A phenylalanine on a β-strand, surrounded by small and hydrophobic side chains and with arginines at the margins, marked the binding site on the target, a bacterial polyketide cyclase. The binder was an 85-residue miniprotein. All structures and effects on binding described here were computed, not measured, and may be mistaken.

Target sequence: MPRKNPVTPEDSQPRSIVEAYHRAWTGGDVETAMAFVADDVSCRAPGVDLHGKSEYEQFIGGFAPRLTGLVDIASFADGNRVALFYCPQTAVADAAPVAECFTVEGGKIVDSVLIFDRLSFAPPADKA

Starting binder sequence: GKLSKKQVLLFAAYFFFSYLFPGKDDESFLDFFPSSAKAYFNFEGEEYEFTLKELKEAYEEVLREFSPDSSEDYDDFLRKLRRRN

The predicted pose of the binder on its target:
């Protein structure tokens, strides 16, 4: 008998929270994605440190319109920590991987680390 | 054909440790998770569950049996797995 995944808000489903966040913003719904993010979230990404939900939303909202496709590769979960591995596809990137490592508390993302090669997503050196 | 679970494990290990971060600049992902952490790897429409311990051990086998180099992409490696069946 297939087991139904319960959707519960807080302590038992950090992977579900992160996956819902990911699905929302990569599907173009940044507003819904931010519902999973704590007001005082911290994020470290290549070349930037983000503090607070407003900065986090601006960062994701600036990237989301560039998506032309998405390949979800894997996720890791251990307690309240979740990592996602995926290849966001853009005009300049087809198979460039990204890792996002999240900490979830009280049903909200409170911390994230984004790991990727910045050059893979940059415009071609002599053209833009 | 279809790859066995073991072959998917070898591919996943290759992907995370040889392909995804080829310069080892992003080895910090290993610092976030204990060896008992579970990975949920998507391959050909199916989800496979491995521990990080299993992935690390499988990577030792990847290096030993397949000797991947930086010039090949993951499609090249996948073809090698299928031929070694």

That phenylalanine was the target's Phe76. In the starting model, the binder's first strand paired through its backbone with target Ile73, Ser75 and Ala77, while its helices and loops covered target Phe76 and Phe85. Each candidate carried replacements in the binder and was compared with the parent, the best design up to that point.

The first candidate changed phenylalanine 32 to tyrosine, alanine 37 to isoleucine and leucine 55 to phenylalanine, and was computed to be unfavorable. No reliable complex emerged. In the parent, binder Phe32 had lain against target Arg81 and Cys101, Ala37 had grazed target Ala77 and Asp78, and Leu55 had met target Phe76. All the new side chains were larger, so crowding was plausible, but its source was unresolved.

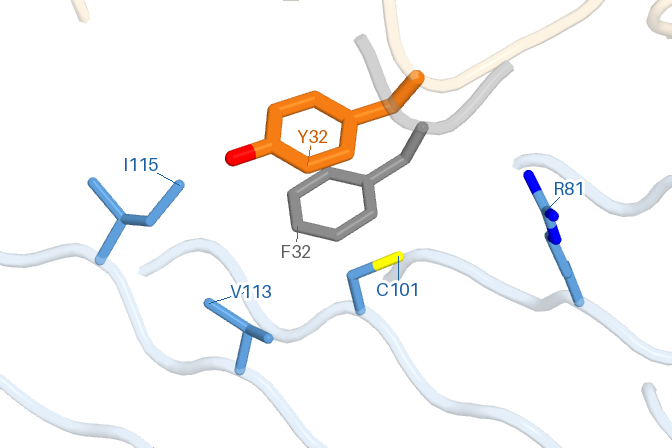
Phenylalanine 32 to tyrosine near target Arg81, Cys101 and Ile115, with the old side chain gray, the new one orange and target residues blue. Only one of the repeated predictions is pictured each time, with dashes for its possible hydrogen bonds; the text follows the consensus of the predictions, so the two can differ.

With aspartate 25 to glutamate, aspartate 26 to methionine and aspartate 73 to serine, predicted affinity increased. In the binder's second helix, Glu25 now reached target Ile115, and Met26 packed on target Phe85 where the aspartate had only brushed Ile115. Binder Phe21 gained contacts with target Pro97, Val98 and Ala99, while position 73 stayed off the interface. Exchanging a charge for a flexible nonpolar chain probably suited this oily surface, though no replacement was isolated. This became the parent.

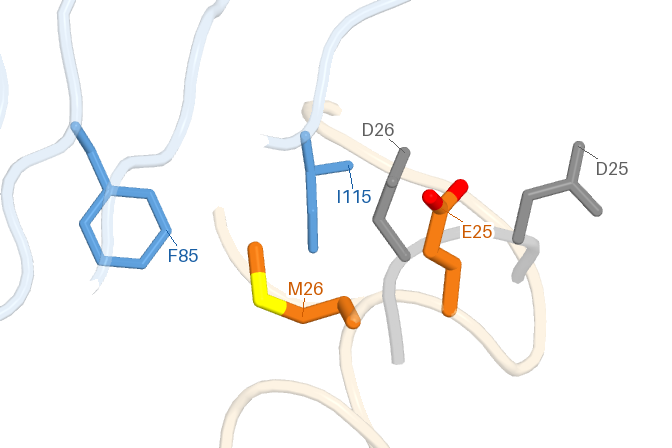
Aspartate 26 to methionine and aspartate 25 to glutamate beside target Phe85 and Ile115, with the old binder laid onto the new pose.

The calculation strongly disfavored phenylalanine 32 to aspartate, tyrosine 40 to histidine, glutamate 47 to tryptophan and leucine 52 to phenylalanine together. The binder could not be placed with confidence. The replacements altered side chains that had packed on target Arg81, Arg15 and Phe76, and removed the salt bridge from binder Glu47 to Arg15, leaving several possible causes.

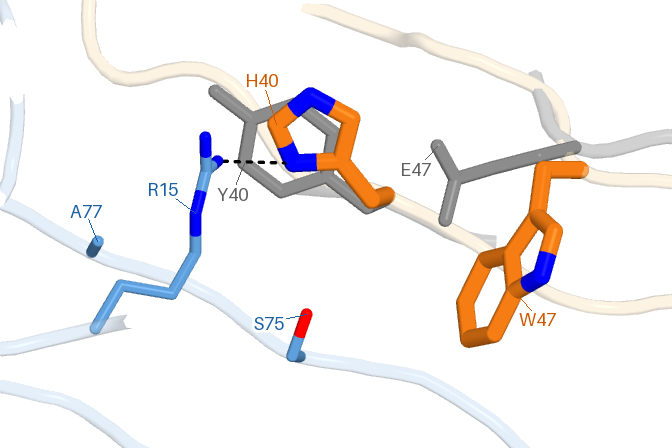
Tyrosine 40 to histidine and glutamate 47 to tryptophan, with target Arg15, Ser75 and Ala77.

Phenylalanine 32 to glutamine with phenylalanine 41 to tryptophan left predicted affinity essentially unchanged. Binder Gln32 hydrogen-bonded to target Arg81 instead of resting against it, and Trp41 packed on target Ile73 and Ala74, which the phenylalanine had scarcely reached. The added contacts brought no net advantage, and the parent was kept.

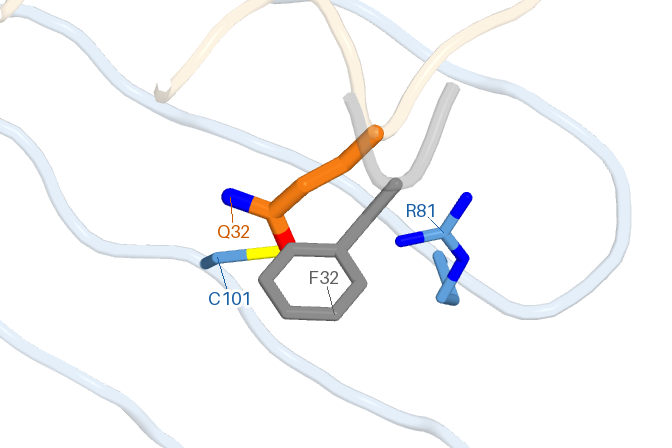
Phenylalanine 32 to glutamine, with target Arg81 and Cys101.

Alanine 37 to isoleucine, on its own, was computed to be unfavorable. The alanine sat in the loop leading into the binder's pairing strand, just within reach of target Ala77 and Asp78, and with isoleucine the model gave no dependable pose. A bulky, branched side chain may not have fitted this approach to the sheet. This replacement could also have accounted for the first candidate's result.

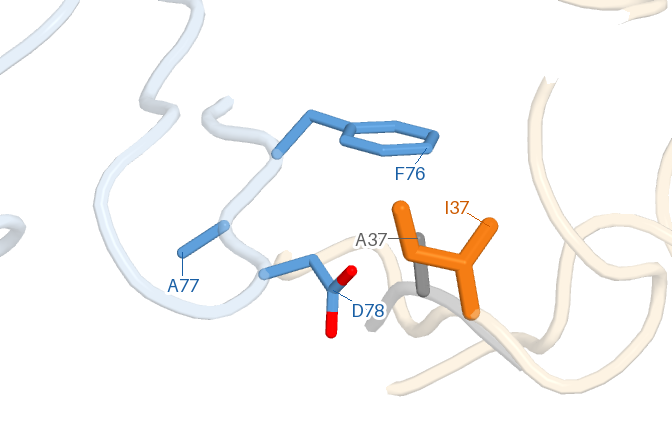
Alanine 37 to isoleucine, with target Phe76, Ala77 and Asp78.

Combining phenylalanine 15 to methionine, phenylalanine 32 to glutamine, alanine 39 to leucine and tyrosine 40 to lysine was computed to be about neutral. Binder Gln32 again bonded to target Arg81, and Leu39 added target Ala74 to its contact with Phe76. However, Met15 loosened the contact with target Ile73, and Lys40 put a positive charge beside target Arg15. The Glu47 salt bridge and the backbone bond from binder Lys38 to target Ala77 disappeared. Gains and losses may have cancelled, and the parent stayed.

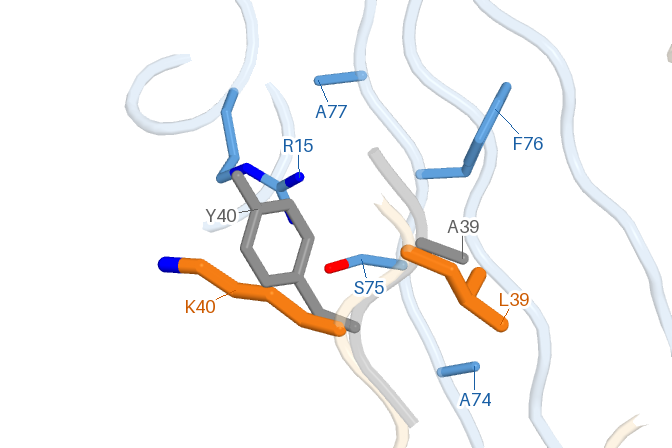
Tyrosine 40 to lysine and alanine 39 to leucine, with target Arg15 and Ala74 through Ala77.

Phenylalanine 32 to glutamine, paired with tyrosine 74 to serine, was favored by the calculation. Binder Gln32 traded packing for a hydrogen bond to target Arg81, a natural partner for an amide oxygen. Position 74, in the binder's fourth helix, made no lasting target contact either way. Since the glutamine had also appeared in neutral candidates, it could not take sole credit. Both replacements were carried forward.

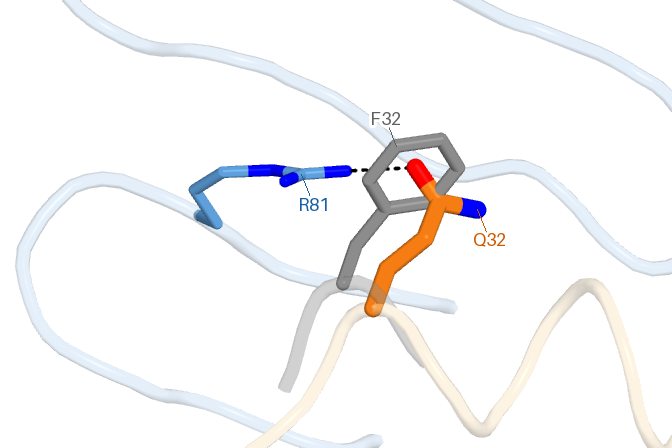
Phenylalanine 32 to glutamine beside target Arg81.

Predicted affinity decreased with aspartate 31 to asparagine. Neither side chain engaged the target from this position in the binder's second helix, so the contacts offered no explanation. The lost charge may have mattered within the binder or at longer range.

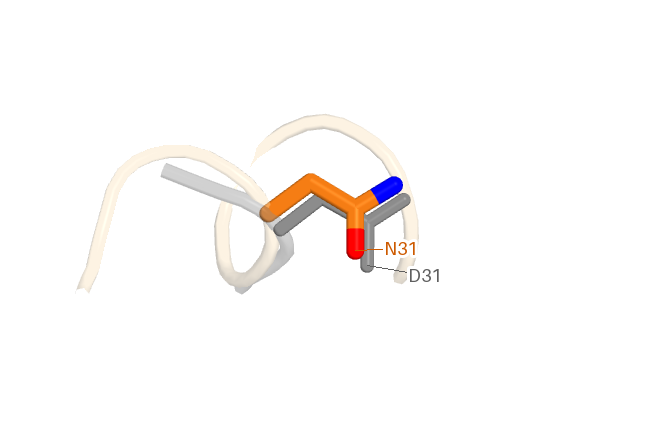
Aspartate 31 to asparagine, with no target residue close enough to be drawn.

Glutamate 25 to arginine with phenylalanine 41 to leucine was disfavored. Binder Arg25 gave up the glutamate's contact with target Ile115, while Leu41, like the phenylalanine, only skimmed target Ile73 and Ala74. Binder Phe33 lost target Cys101, and Asn42 lost its backbone bond to Ile73, suggesting that the paired strand had loosened at one end.

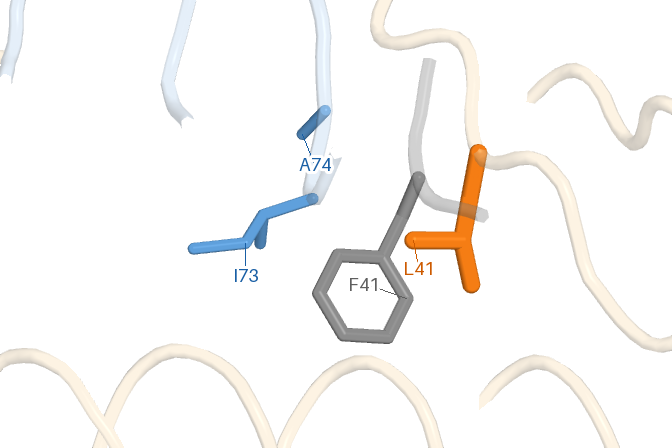
Phenylalanine 41 to leucine, with target Ile73 and Ala74.

For asparagine 42 to leucine with glutamate 47 to tryptophan, predicted affinity decreased sharply. No credible pose remained. Binder Asn42 had paired through its backbone with target Ile73, and Glu47 had formed a salt bridge with target Arg15, despite lying near the like-charged target Glu19. Hydrophobic side chains probably suited this polar margin poorly, though their separate effects were unknown.

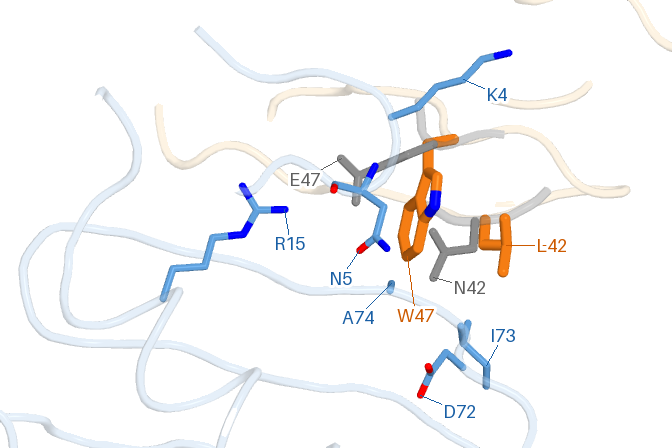
Asparagine 42 to leucine and glutamate 47 to tryptophan, with nearby target residues including Arg15, Asp72 and Ile73.

Phenylalanine 15 to tyrosine with glutamate 47 to histidine was computed to be unfavorable. Binder Tyr15 kept the packing on target Ile73, and Phe29 picked up target Glu100, but His47 made no persistent contact. Losing the salt bridge to target Arg15 was a likely cost, consistent with the tryptophan candidates at position 47.

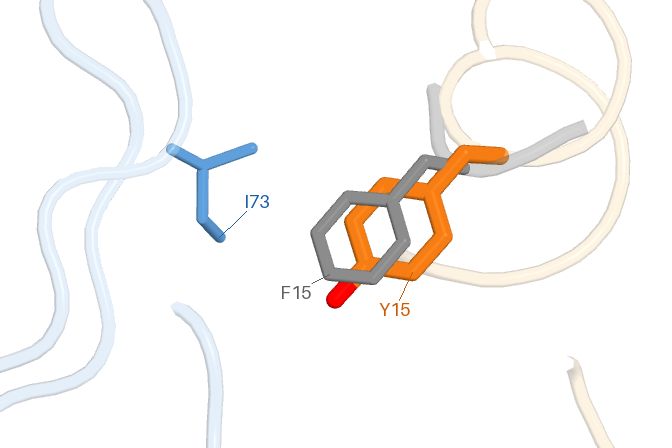
Phenylalanine 15 to tyrosine beside target Ile73.

The calculation strongly favored tyrosine 19 to arginine with phenylalanine 29 to leucine. Binder Phe29 had spread across target Ala83, Phe85, Ala99, Cys101 and Ile115, whereas Leu29 met only Phe85 and Ile115. Binder Phe33 gained target Val82, Asn42 gained target Asp72, and Leu55 drew away from target Phe76. The smaller hydrophobe may have let the binder seat better, although position 19, which had no stable target contact before or after, could have contributed indirectly. This candidate became the parent.

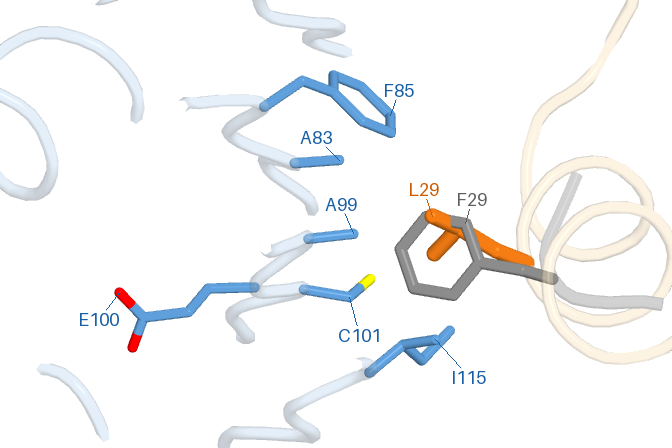
Phenylalanine 29 to leucine, with target residues including Ala83, Phe85, Ala99, Cys101 and Ile115.

Predicted affinity increased with phenylalanine 16 to leucine, leucine 30 to valine, leucine 55 to phenylalanine and arginine 83 to glutamate. Binder Leu16 lay on target Ala74 rather than Phe76 and Phe85. Val30 stayed on target Phe76, and Phe55 packed against that ring, which the leucine had hardly reached. Binder position 83 remained out of contact, while contacts from Glu25 to target Ile115, Phe33 to Asp78 and Asn42 to Asp72 lapsed. Redistributing bulk around Phe76 may have improved the fit, and the whole set was retained.

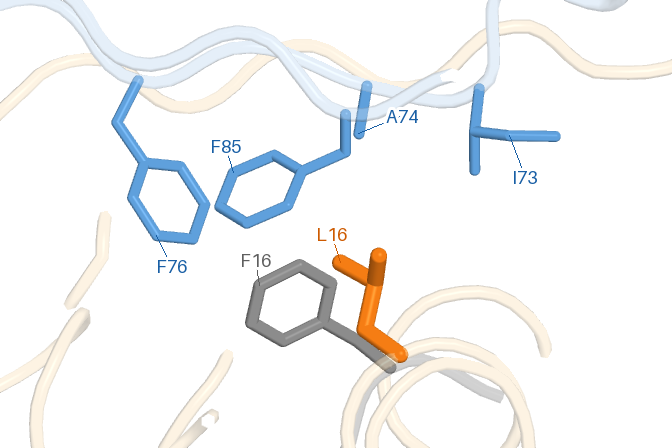
Phenylalanine 16 to leucine, with target Ile73, Ala74, Phe76 and Phe85.

A candidate with leucine 20 to tyrosine, phenylalanine 21 to tryptophan, leucine 29 to serine and leucine 52 to methionine was computed to be highly unfavorable. Binder Tyr20 left target Ile73 and Pro97 for Cys87 and Ala95, and Ser29 barely reached the target Phe85 and Ile115 that leucine had covered. Trp21 and Met52 kept their predecessors' partners. A small polar residue on the hydrophobic patch and a large ring at position 20 were both plausible liabilities.

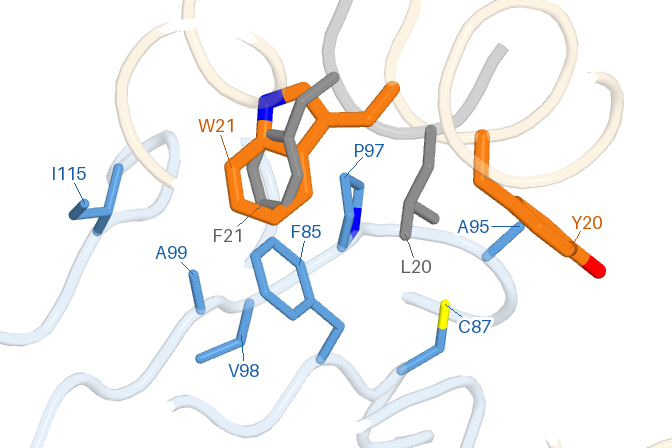
Phenylalanine 21 to tryptophan and leucine 20 to tyrosine, with target residues including Phe85, Cys87, Ala95 and Pro97.

Leucine 20 to valine alone was favored. In the binder's first helix, Val20 kept target Ile73 and exchanged Pro97 for Phe85. Binder Phe21 moved from target Pro97, Val98 and Ala99 onto Phe76, while Met26 reached Pro97 and Glu25 regained target Ile115. The shorter side chain apparently allowed its neighbors to repack, and this became the parent.

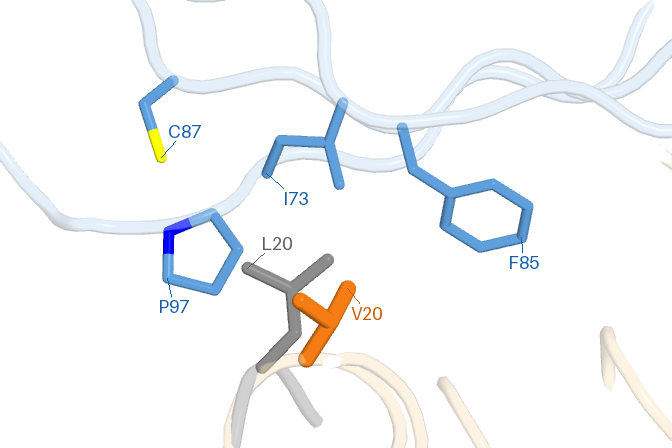
Leucine 20 to valine, with target Ile73, Phe85, Cys87 and Pro97.

Lysine 38 to tyrosine, alanine 39 to tyrosine and phenylalanine 55 to leucine caused a large decrease in predicted affinity. The complex could not be modelled reliably. Binder Lys38 had made a backbone bond to target Ala77, and Ala39 and Phe55 had both touched target Phe76. Leucine had been tolerated at both 39 and 55 earlier, so the adjacent tyrosines, perhaps too large for the pairing strand, were the likelier cause.

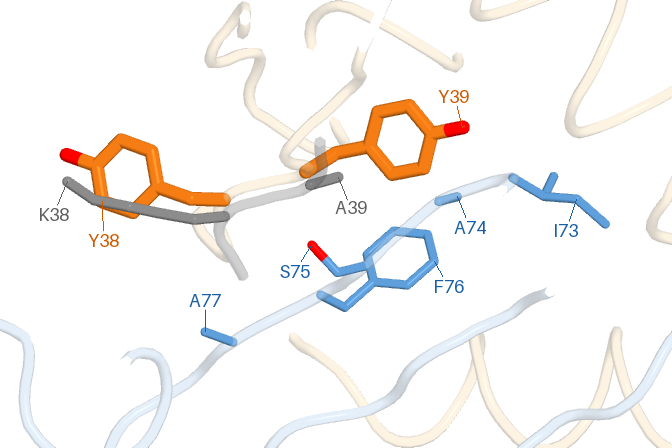
Alanine 39 to tyrosine and lysine 38 to tyrosine along target Ile73 through Ala77.

Methionine 26 to isoleucine with lysine 38 to valine was strongly disfavored. Binder Met26 had stretched over target Phe85, Pro97, Val98, Ala99 and Ile115, but Ile26 reached only Phe85. Val38 preserved the backbone bond to target Ala77. Binder Leu16 and Val20 changed partners, and Phe21 lost target Phe76. The contacts pointed toward the shorter, branched isoleucine, without excluding a cost from the valine.

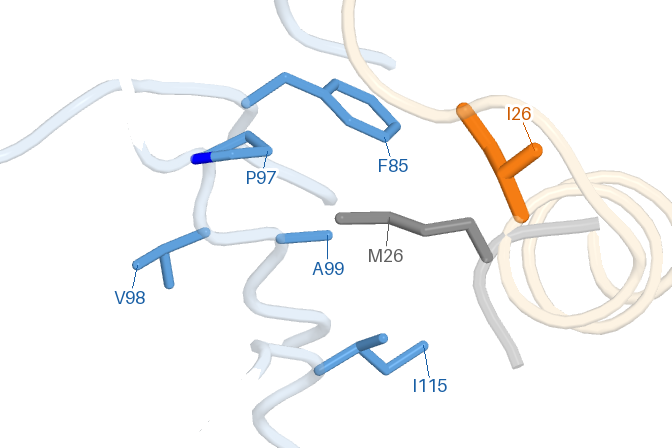
Methionine 26 to isoleucine, with target Phe85, Pro97, Val98, Ala99 and Ile115.

Phenylalanine 21 to alanine, phenylalanine 33 to tyrosine, proline 34 to methionine and leucine 52 to alanine were together computed to be very unfavorable. No trustworthy pose was found. The alanines stripped away side chains that had covered target Phe76 and, for binder Phe21, Phe85. Binder Phe33 had nestled among target Phe76, Asp78, Arg81, Ala83 and Cys101, with Pro34 against Asp78. Lost packing, an added hydroxyl or a more flexible loop could each have contributed.

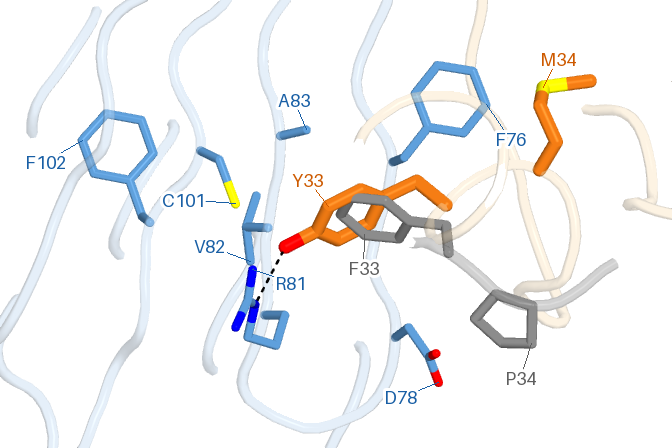
Phenylalanine 33 to tyrosine and proline 34 to methionine, with target residues including Phe76, Asp78, Arg81, Ala83 and Cys101.

The best design overall was the candidate that introduced leucine 20 to valine. It also inherited Leu16, Arg19, Glu25, Met26, Leu29, Val30, Gln32, Phe55, Ser73, Ser74 and Glu83. Its interface was modelled with confidence, and the calculation strongly favored it over the start.

Final binder sequence: GKLSKKQVLLFAAYFLFSRVFPGKEMESLVDQFPSSAKAYFNFEGEEYEFTLKEFKEAYEEVLREFSPDSSESSDDFLRKLRERN

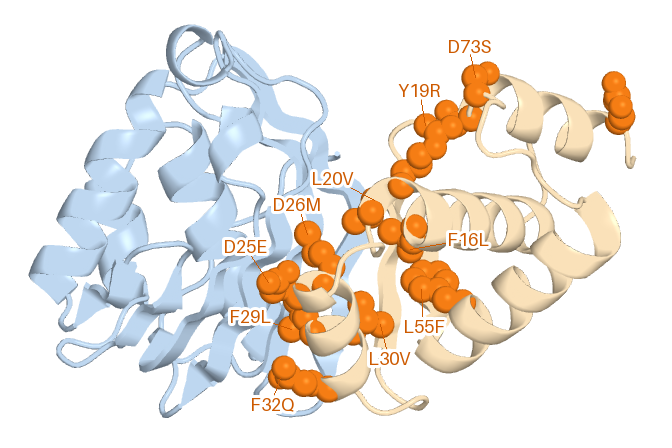
The whole final complex, with the target pale blue, the binder pale orange and side chains that differ from the start as orange spheres.

The predictions favored a binder that paired its backbone at Lys38, Tyr40 and Asn42 with the target's strand and enclosed target Phe76 with nonpolar side chains: Phe21, Val30, Phe33, Ala39, Leu52 and Phe55. Around target Ile73, Phe85 and Ile115, they favored fit over bulk, with a compact valine at binder position 20, leucine at 16 and 29, and a long, flexible methionine at 26. At the margins, they favored a hydrogen-bonding glutamine at 32 for target Arg81 and an acidic residue at 47 for target Arg15.

Tested singly, isoleucine at binder position 37 and asparagine at 31 were disfavored. Less certainly, because they came in combinations, the predictions argued against tyrosines at 20, 38 and 39, isoleucine at 26, hydrophobes at 42 and 47, and small or polar side chains in place of those covering the target's Phe76 and Phe85.